Q: The target is an acetyltransferase from Idiomarina xiamenensis.

Target sequence: MVTTPRDWQIDVVGEPQQSDLEQLRRGLRQYNDEQAGSWPRQELACFVRAEDGRVLGGVYGRITFAWLHVEWLWVGAELRGQGIASDLLKRLEQHAKEHLQASNGYLETASFQALGFYKKQGYQVFGQLDDMPPGHSCYFLKKAL

Starting minibinder: KKKLYLEWVVRFEDENGERTISVLLKMKDSSSSSEPKRTIVDVVFENADGSTSTYRATVDTPDGNPGSADTDLRIEKIS

Structure prediction before any mutation:
Amino acid sequence: MVTTPRDWQIDVVGEPQQSDLEQLRRGLRQYNDEQAGSWPRQELACFVRAEDGRVLGGVYGRITFAWLHVEWLWVGAELRGQGIASDLLKRLEQHAKEHLQASNGYLETASFQALGFYKKQGYQVFGQLDDMPPGHSCYFLKKAL
Amino acid sequence: KKKLYLEWVVRFEDENGERTISVLLKMKDSSSSSEPKRTIVDVVFENADGSTSTYRATVDTPDGNPGSADTDLRIEKIS
Repeated sequence: MVTTPRDWQIDVVGEPQQSDLEQLRRGLRQYNDEQAGSWPRQELACFVRAEDGRVLGGVYGRITFAWLHVEWLWVGAELRGQGIASDLLKRLEQHAKEHLQASNGYLETASFQALGFYKKQGYQVFGQLDDMPPGHSCYFLKKAL
Repeated sequence: KKKLYLEWVVRFEDENGERTISVLLKMKDSSSSSEPKRTIVDVVFENADGSTSTYRATVDTPDGNPGSADTDLRIEKIS
């Protein structure tokens, strides 16, 4: 009986090479393109800056499969209470809808963050992870843009 | 009153790789007159083959305040 030797092995690495990670990324991108067509990745940010360039607040998201993922929204203490966070979020949403083909948006927020704020903006909870972090919950919310 | 700036950043891919375009706008004092404004910024990229790609970012501010939610950013390749 003849067996073919195995010519691969499994390693666990703590500090993976960036070129190896890029190979994973490319392989997944190719598979996704085959299954769902090409959906360009796009990122969008809007910052409020002081004259010296310091970021005083901002919003960041990316477009994946025609969905806006709002990844970060933050306003520093000196800008809070002035509707700036709401204005930044609306800018991101409107640009994604009007120029980046996004029909929906989603995000996650912790129970100690701004759940009420996002509900006021028209987001609805559709998922929850408990103990993320321990003692708190992470809520997942979505909105038709 | 402090001077504040609004910066739009868009990142995308074209046939030559990843591109990032940034437009920085000075926010107006709330006491200012609100005239419509258009800002045009052309961004030139040098490609790996020595050619260039030029993008035009157009910002329309119908009420003259970049801080307004009505501010619109468009990006188009022009060469």

Nothing here is measured: all structures and effects on binding are model predictions. What does Y5W do in the binder's first strand?

A: The candidate ranks about the same, so the starting design stays. Trp5 keeps Tyr5's backbone hydrogen bond with the target's Arg49 but loses its contact with Glu51, which therefore seems dispensable.

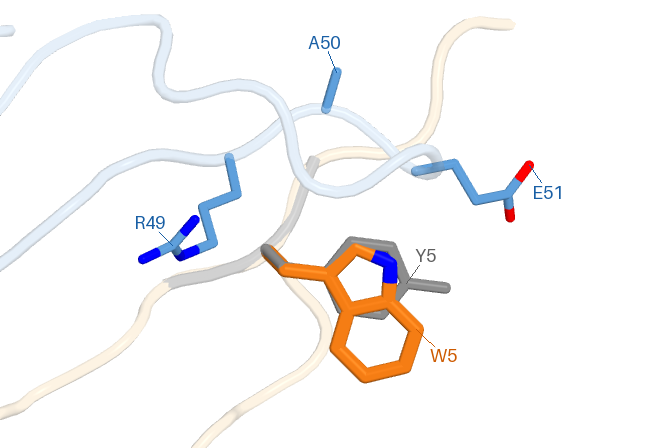
Y5W beside the target's Arg49, Ala50 and Glu51, with the old side chain gray, the new one orange and target residues blue. Dashes in these pictures mark polar contacts in a single prediction; the description keeps to bonds found in a majority of the models.

Q: What about W8Y in that strand, with E35D in a loop?

A: This is a predicted gain, and both edits carry forward. Trp8 lies against the target's Leu44, Cys46, Arg91 and His95. The smaller Tyr8 still touches Cys46 and hydrogen-bonds to Arg91, so a polar bond may be worth more here than bulk. Position 35 makes no lasting target contact, though its share cannot be separated.

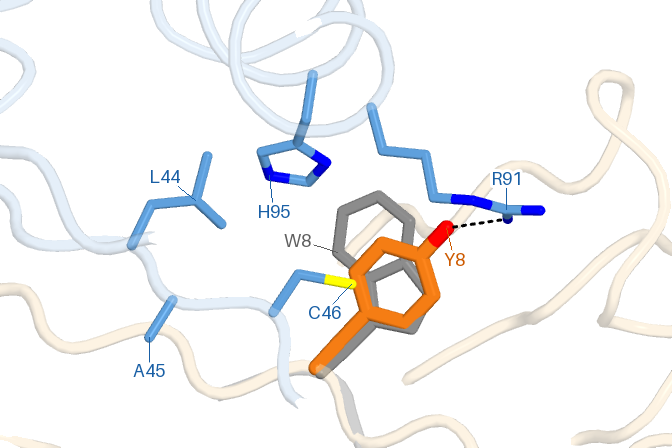
W8Y among the target's Leu44, Cys46, Arg91 and His95.

Q: Next come K26P in the second strand and S33P, A48E and S68N in loops.

A: The modelled interface improves, and all four join the best design so far. Asn68 keeps Ser68's backbone hydrogen bond to the target's Arg91, while the other three positions have no persistent target contact. The binder's Val10 now meets the target's Gln42. Prolines may stiffen the binder, but no single edit can take the credit.

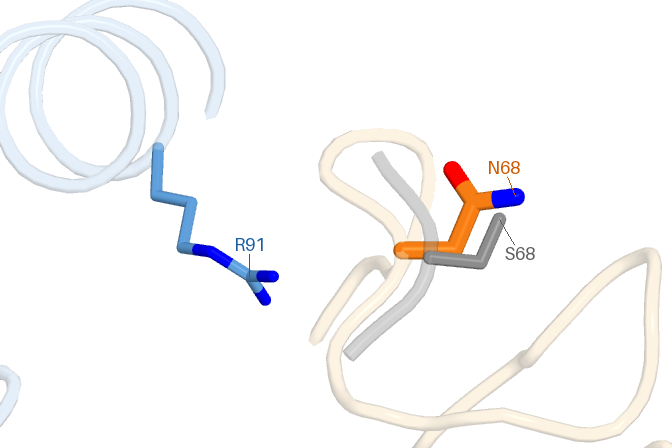
S68N next to the target's Arg91.

Q: And Y8W, with K77R in the fifth strand?

A: That ranks worse and is dropped. Trp8 touches the target's Cys46, Arg91 and His95 but gives up the hydrogen bond to Arg91, and Val10 loses the target's Gln42. With position 77 making no lasting contact, losing the tyrosine is the likelier cause.

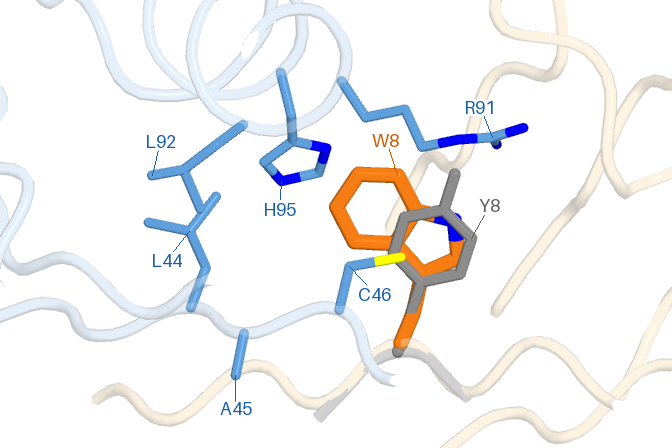
Y8W near the target's Cys46, Arg91 and His95.

Q: How do L4E, Y5H, N68F and L73M fare together?

A: They bring a large predicted loss and are discarded. Leu4 rests on the target's Val48, whereas Glu4 meets Leu56, putting a charge beside a hydrophobic side chain, plausibly at a cost. Positions 5, 68 and 73 keep their backbone hydrogen bonds. However, the binder's His5 and Lys3 lack the earlier close contact with Glu51, and Val10 leaves Gln42.

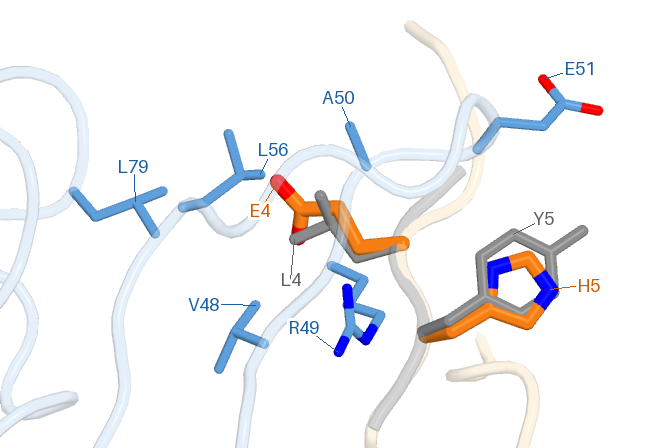
Y5H and L4E near the target's Val48, Arg49, Glu51 and Leu56.

Q: What happens with K2L and E7R?

A: The candidate ranks far worse and is not kept. The model cannot place it reliably on the target, so its contacts are unknown. In the best design so far, Lys2 forms a salt bridge with the target's Glu78, and Glu7 forms one with Arg49 while lying against Phe47. The edits remove both charge pairings, and Arg7 would probably repel Arg49.

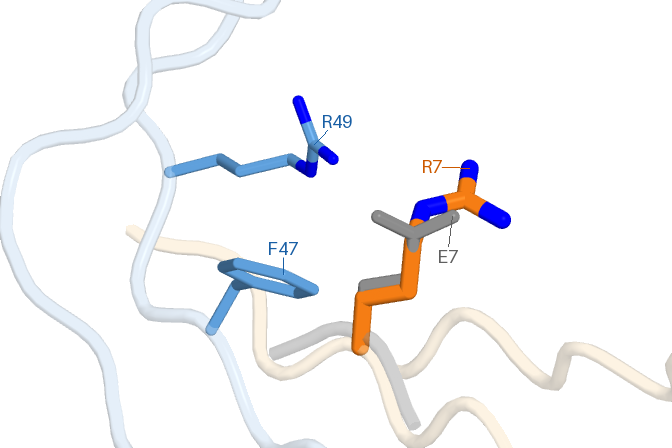
E7R with the target's Phe47 and Arg49.

Q: What about E7Q with Y8W?

A: This pair is predicted to bind worse and is dropped. Gln7 keeps the backbone bond and contact with the target's Phe47, but the Arg49 salt bridge becomes an ordinary hydrogen bond. Trp8 again trades the Arg91 hydrogen bond for broader contact. Either polar change could contribute. The binder's Phe12 also gains contact with Gln42, while its Asp72 sits less snugly against His99.

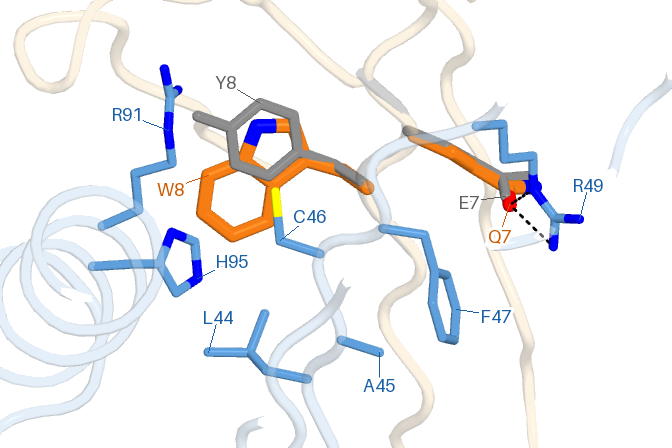
E7Q and Y8W near the target's Cys46, Phe47, Arg49 and Arg91.

Q: What does K3F do, just before the first strand?

A: The modelled interface deteriorates, so Lys3 stays. Lysine lies against the target's Glu51, and their backbones hydrogen-bond. Phe3 instead reaches Leu79 and Ile84, and Val10 loses Gln42. The ring appears to find a hydrophobic patch at the expense of backbone pairing.

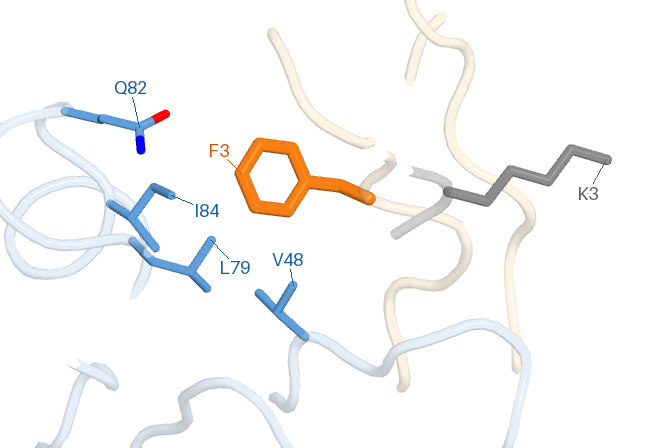
K3F near the target's Leu79 and Ile84, with the old binder laid onto the new pose.

Q: Next are Y8W and V9E, with S30N and G67S in loops.

A: The predicted loss is large, and none carries forward. Glu9 keeps the backbone bond with the target's Ala45 but loses valine's contact with Phe47, a ring that suits a nonpolar neighbor. Trp8 touches only Cys46. Ser67 retains the backbone bond to Arg91, and position 30 stays out of the interface. A new salt bridge from the binder's Glu18 to Arg41 evidently cannot compensate.

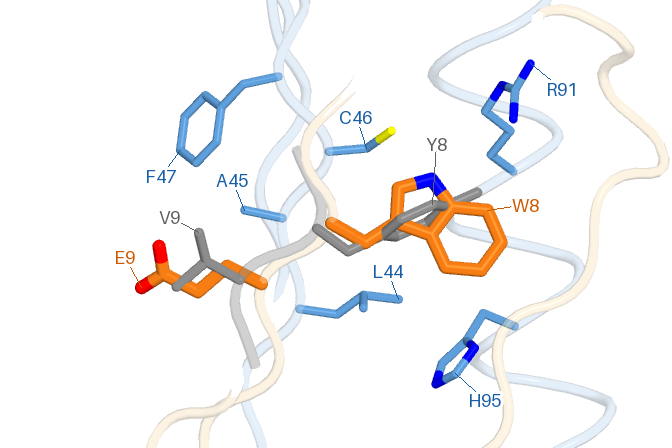
Y8W and V9E near the target's Ala45, Cys46, Phe47 and Arg91.

Q: And D72P, in the fifth strand?

A: It ranks worse and is set aside. Asp72 touches and hydrogen-bonds to the target's His99, despite sitting near the like-charged Glu98. Pro72 touches Gln94 instead, and the binder's Leu73 loses its backbone bond to His99. Proline may distort this strand, and losing the hold on His99 seems to outweigh any relief from repulsion.

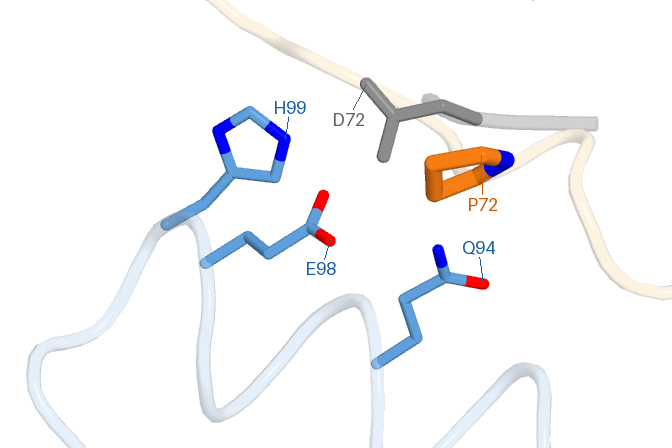
D72P near the target's Gln94, Glu98 and His99.

Q: How about P66W in a loop and R74L in the fifth strand?

A: The ranking is essentially unchanged, and the best design so far stands. Trp66 keeps the backbone hydrogen bond to the target's Arg91, and Leu74 lies against His99 as arginine does. Neither contact seems to need a particular side chain.

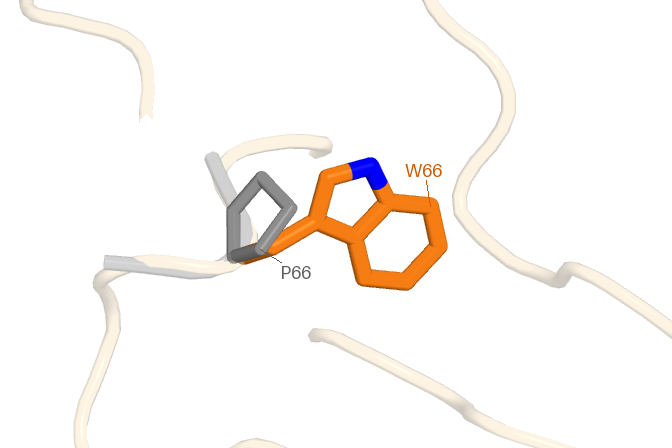
P66W, with no target residue close enough to be drawn.

Q: What does F12Y do in the first strand?

A: It is predicted to bind far worse, so Phe12 remains. Phenylalanine only grazes the target's Arg41 and Gln42. Tyr12 settles against Gln42, while the binder's Val10 loses that partner. This exchange does not explain so large an effect from one added hydroxyl.

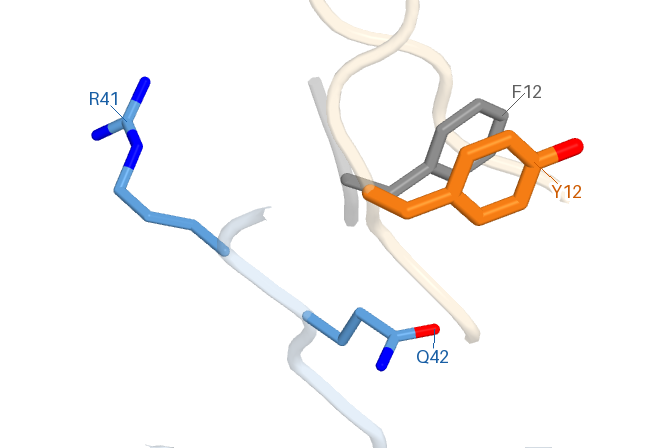
F12Y beside the target's Arg41 and Gln42.

Q: And T61M, in a loop?

A: The candidate ranks better and becomes the best design so far. Neither threonine nor methionine makes lasting contact with the target, so the contacts offer no explanation. An effect on the binder's own fold is possible.

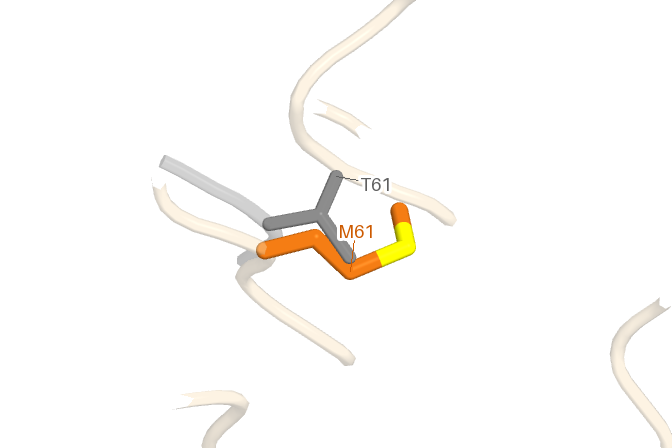
T61M, with no target residue near enough to be drawn.

Q: What comes of L4F with V9E?

A: The modelled interface deteriorates sharply, and both are dropped. The bulkier Phe4 leaves the target's Val48 for Leu56 and Leu79, and Glu9 again loses Phe47. The binder's Val10, Ala69 and Asp70 also lose their partners, Gln42, Asp87 and Lys90 respectively. Disturbing the first strand's hydrophobic contacts may shift the whole binder, though neither edit is isolated.

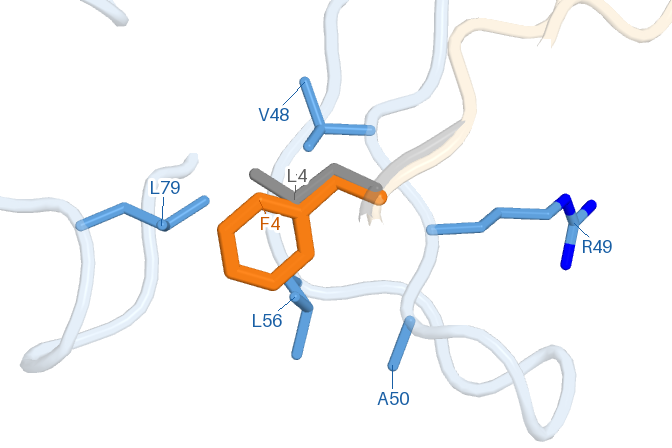
L4F near the target's Val48, Leu56 and Leu79.

Q: What about Y8D, L24I, A69I and D72R?

A: They give a predicted loss and are not kept. Asp8 forms a salt bridge with the target's Arg91 and a hydrogen bond to His95, but leaves Cys46. Ile69 touches Lys90 rather than Asp87, Arg72 abandons His99 for Gln94 and a salt bridge with Glu98, and Ile24 skims Arg49 as leucine does. The binder's Gly67 and Asn68 lose their bonds to Arg91, and Asp70 its bridge to Lys90. The new charge pairs apparently cannot replace that network.

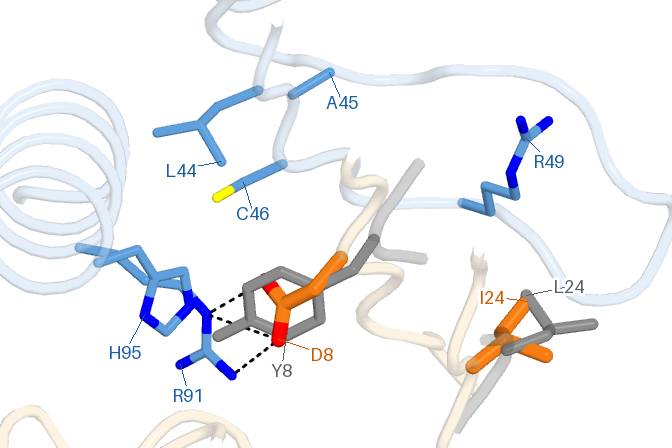
Y8D and L24I near the target's Cys46, Arg49, Arg91 and His95.

Q: How do K3Q, Y5P, A69G and L73T fare?

A: This candidate ranks far worse and is discarded. The model finds no dependable placement for it. Before the edits, Lys3 and Tyr5 pair with the target's backbone at Glu51 and Arg49, Ala69 touches Asp87, and Leu73 holds His95 and His99. Proline lacks the amide hydrogen used in strand pairing, making Y5P a plausible but unproven cause.

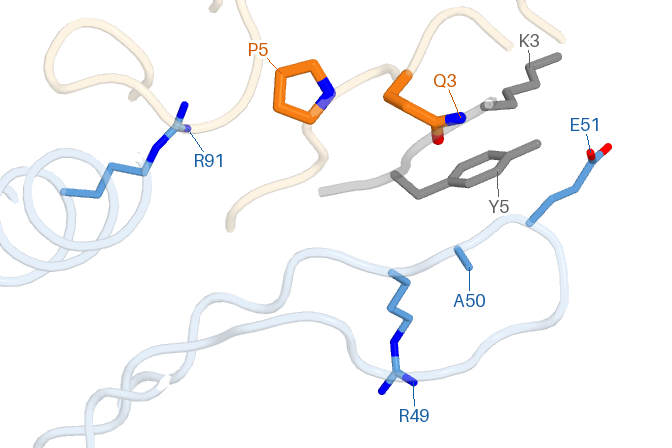
Y5P and K3Q near the target's Arg49 and Glu51, with the variant laid onto the earlier design's pose.

Q: And Y5E with L6F?

A: These are predicted to bind much worse and are dropped. Glu5 keeps the backbone bond with the target's Arg49 but no longer touches Glu51, whose charge could repel it. Leu6 lies against Arg91, whereas Phe6 contacts Cys46, Val48 and Leu88. The larger ring may nudge the binder aside, since Val10 loses Gln42 and Asp70 loses Lys90.

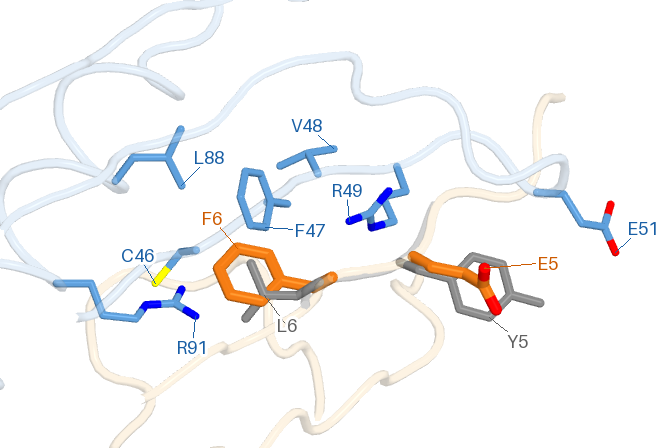
L6F and Y5E near the target's Cys46, Val48, Arg49, Glu51 and Leu88.

Q: Which design is best overall?

A: The one carrying W8Y, K26P, S33P, E35D, A48E, T61M and S68N. It ranks far better than the start, with a confidently predicted interface.

Final sequence: KKKLYLEYVVRFEDENGERTISVLLPMKDSSSPSDPKRTIVDVVFENEDGSTSTYRATVDMPDGNPGNADTDLRIEKIS

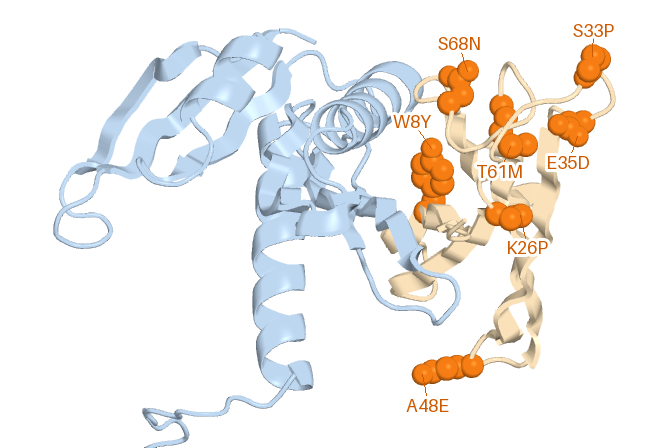
The final complex, with the target pale blue, the binder pale orange and side chains that differ from the start as orange spheres.

Q: What does this target want from a binder?

A: The predictions favor a strand that pairs with the target's backbone, with binder positions 3, 5, 7, 9 and 11 bonding to Glu51, Arg49, Phe47, Ala45 and Glu43. They favor modest hydrophobic side chains along it: Leu4 on Val48, Leu6 on Arg91 and Val9 on Phe47. Opposite charges match the binder's Glu7, Arg11 and Glu13 to the target's Arg49, Glu43 and Arg29. Tyrosine suits position 8, touching Cys46 while hydrogen-bonding to Arg91.

Against the target's helix, the binder's backbone at 66 to 68 holds Arg91, Asp70 pairs with Lys90, and Asp72 and Leu73 engage His99. Position 5 accepts either tyrosine or tryptophan, and 66 and 74 appear tolerant.

The predictions disfavor phenylalanine at 3, tyrosine at 12 and proline at 72. On evidence from combined edits, they also argue against acids at 4, 5 and 9, proline at 5, larger rings at 4, 6 and 8, and losing the negative charge at 7.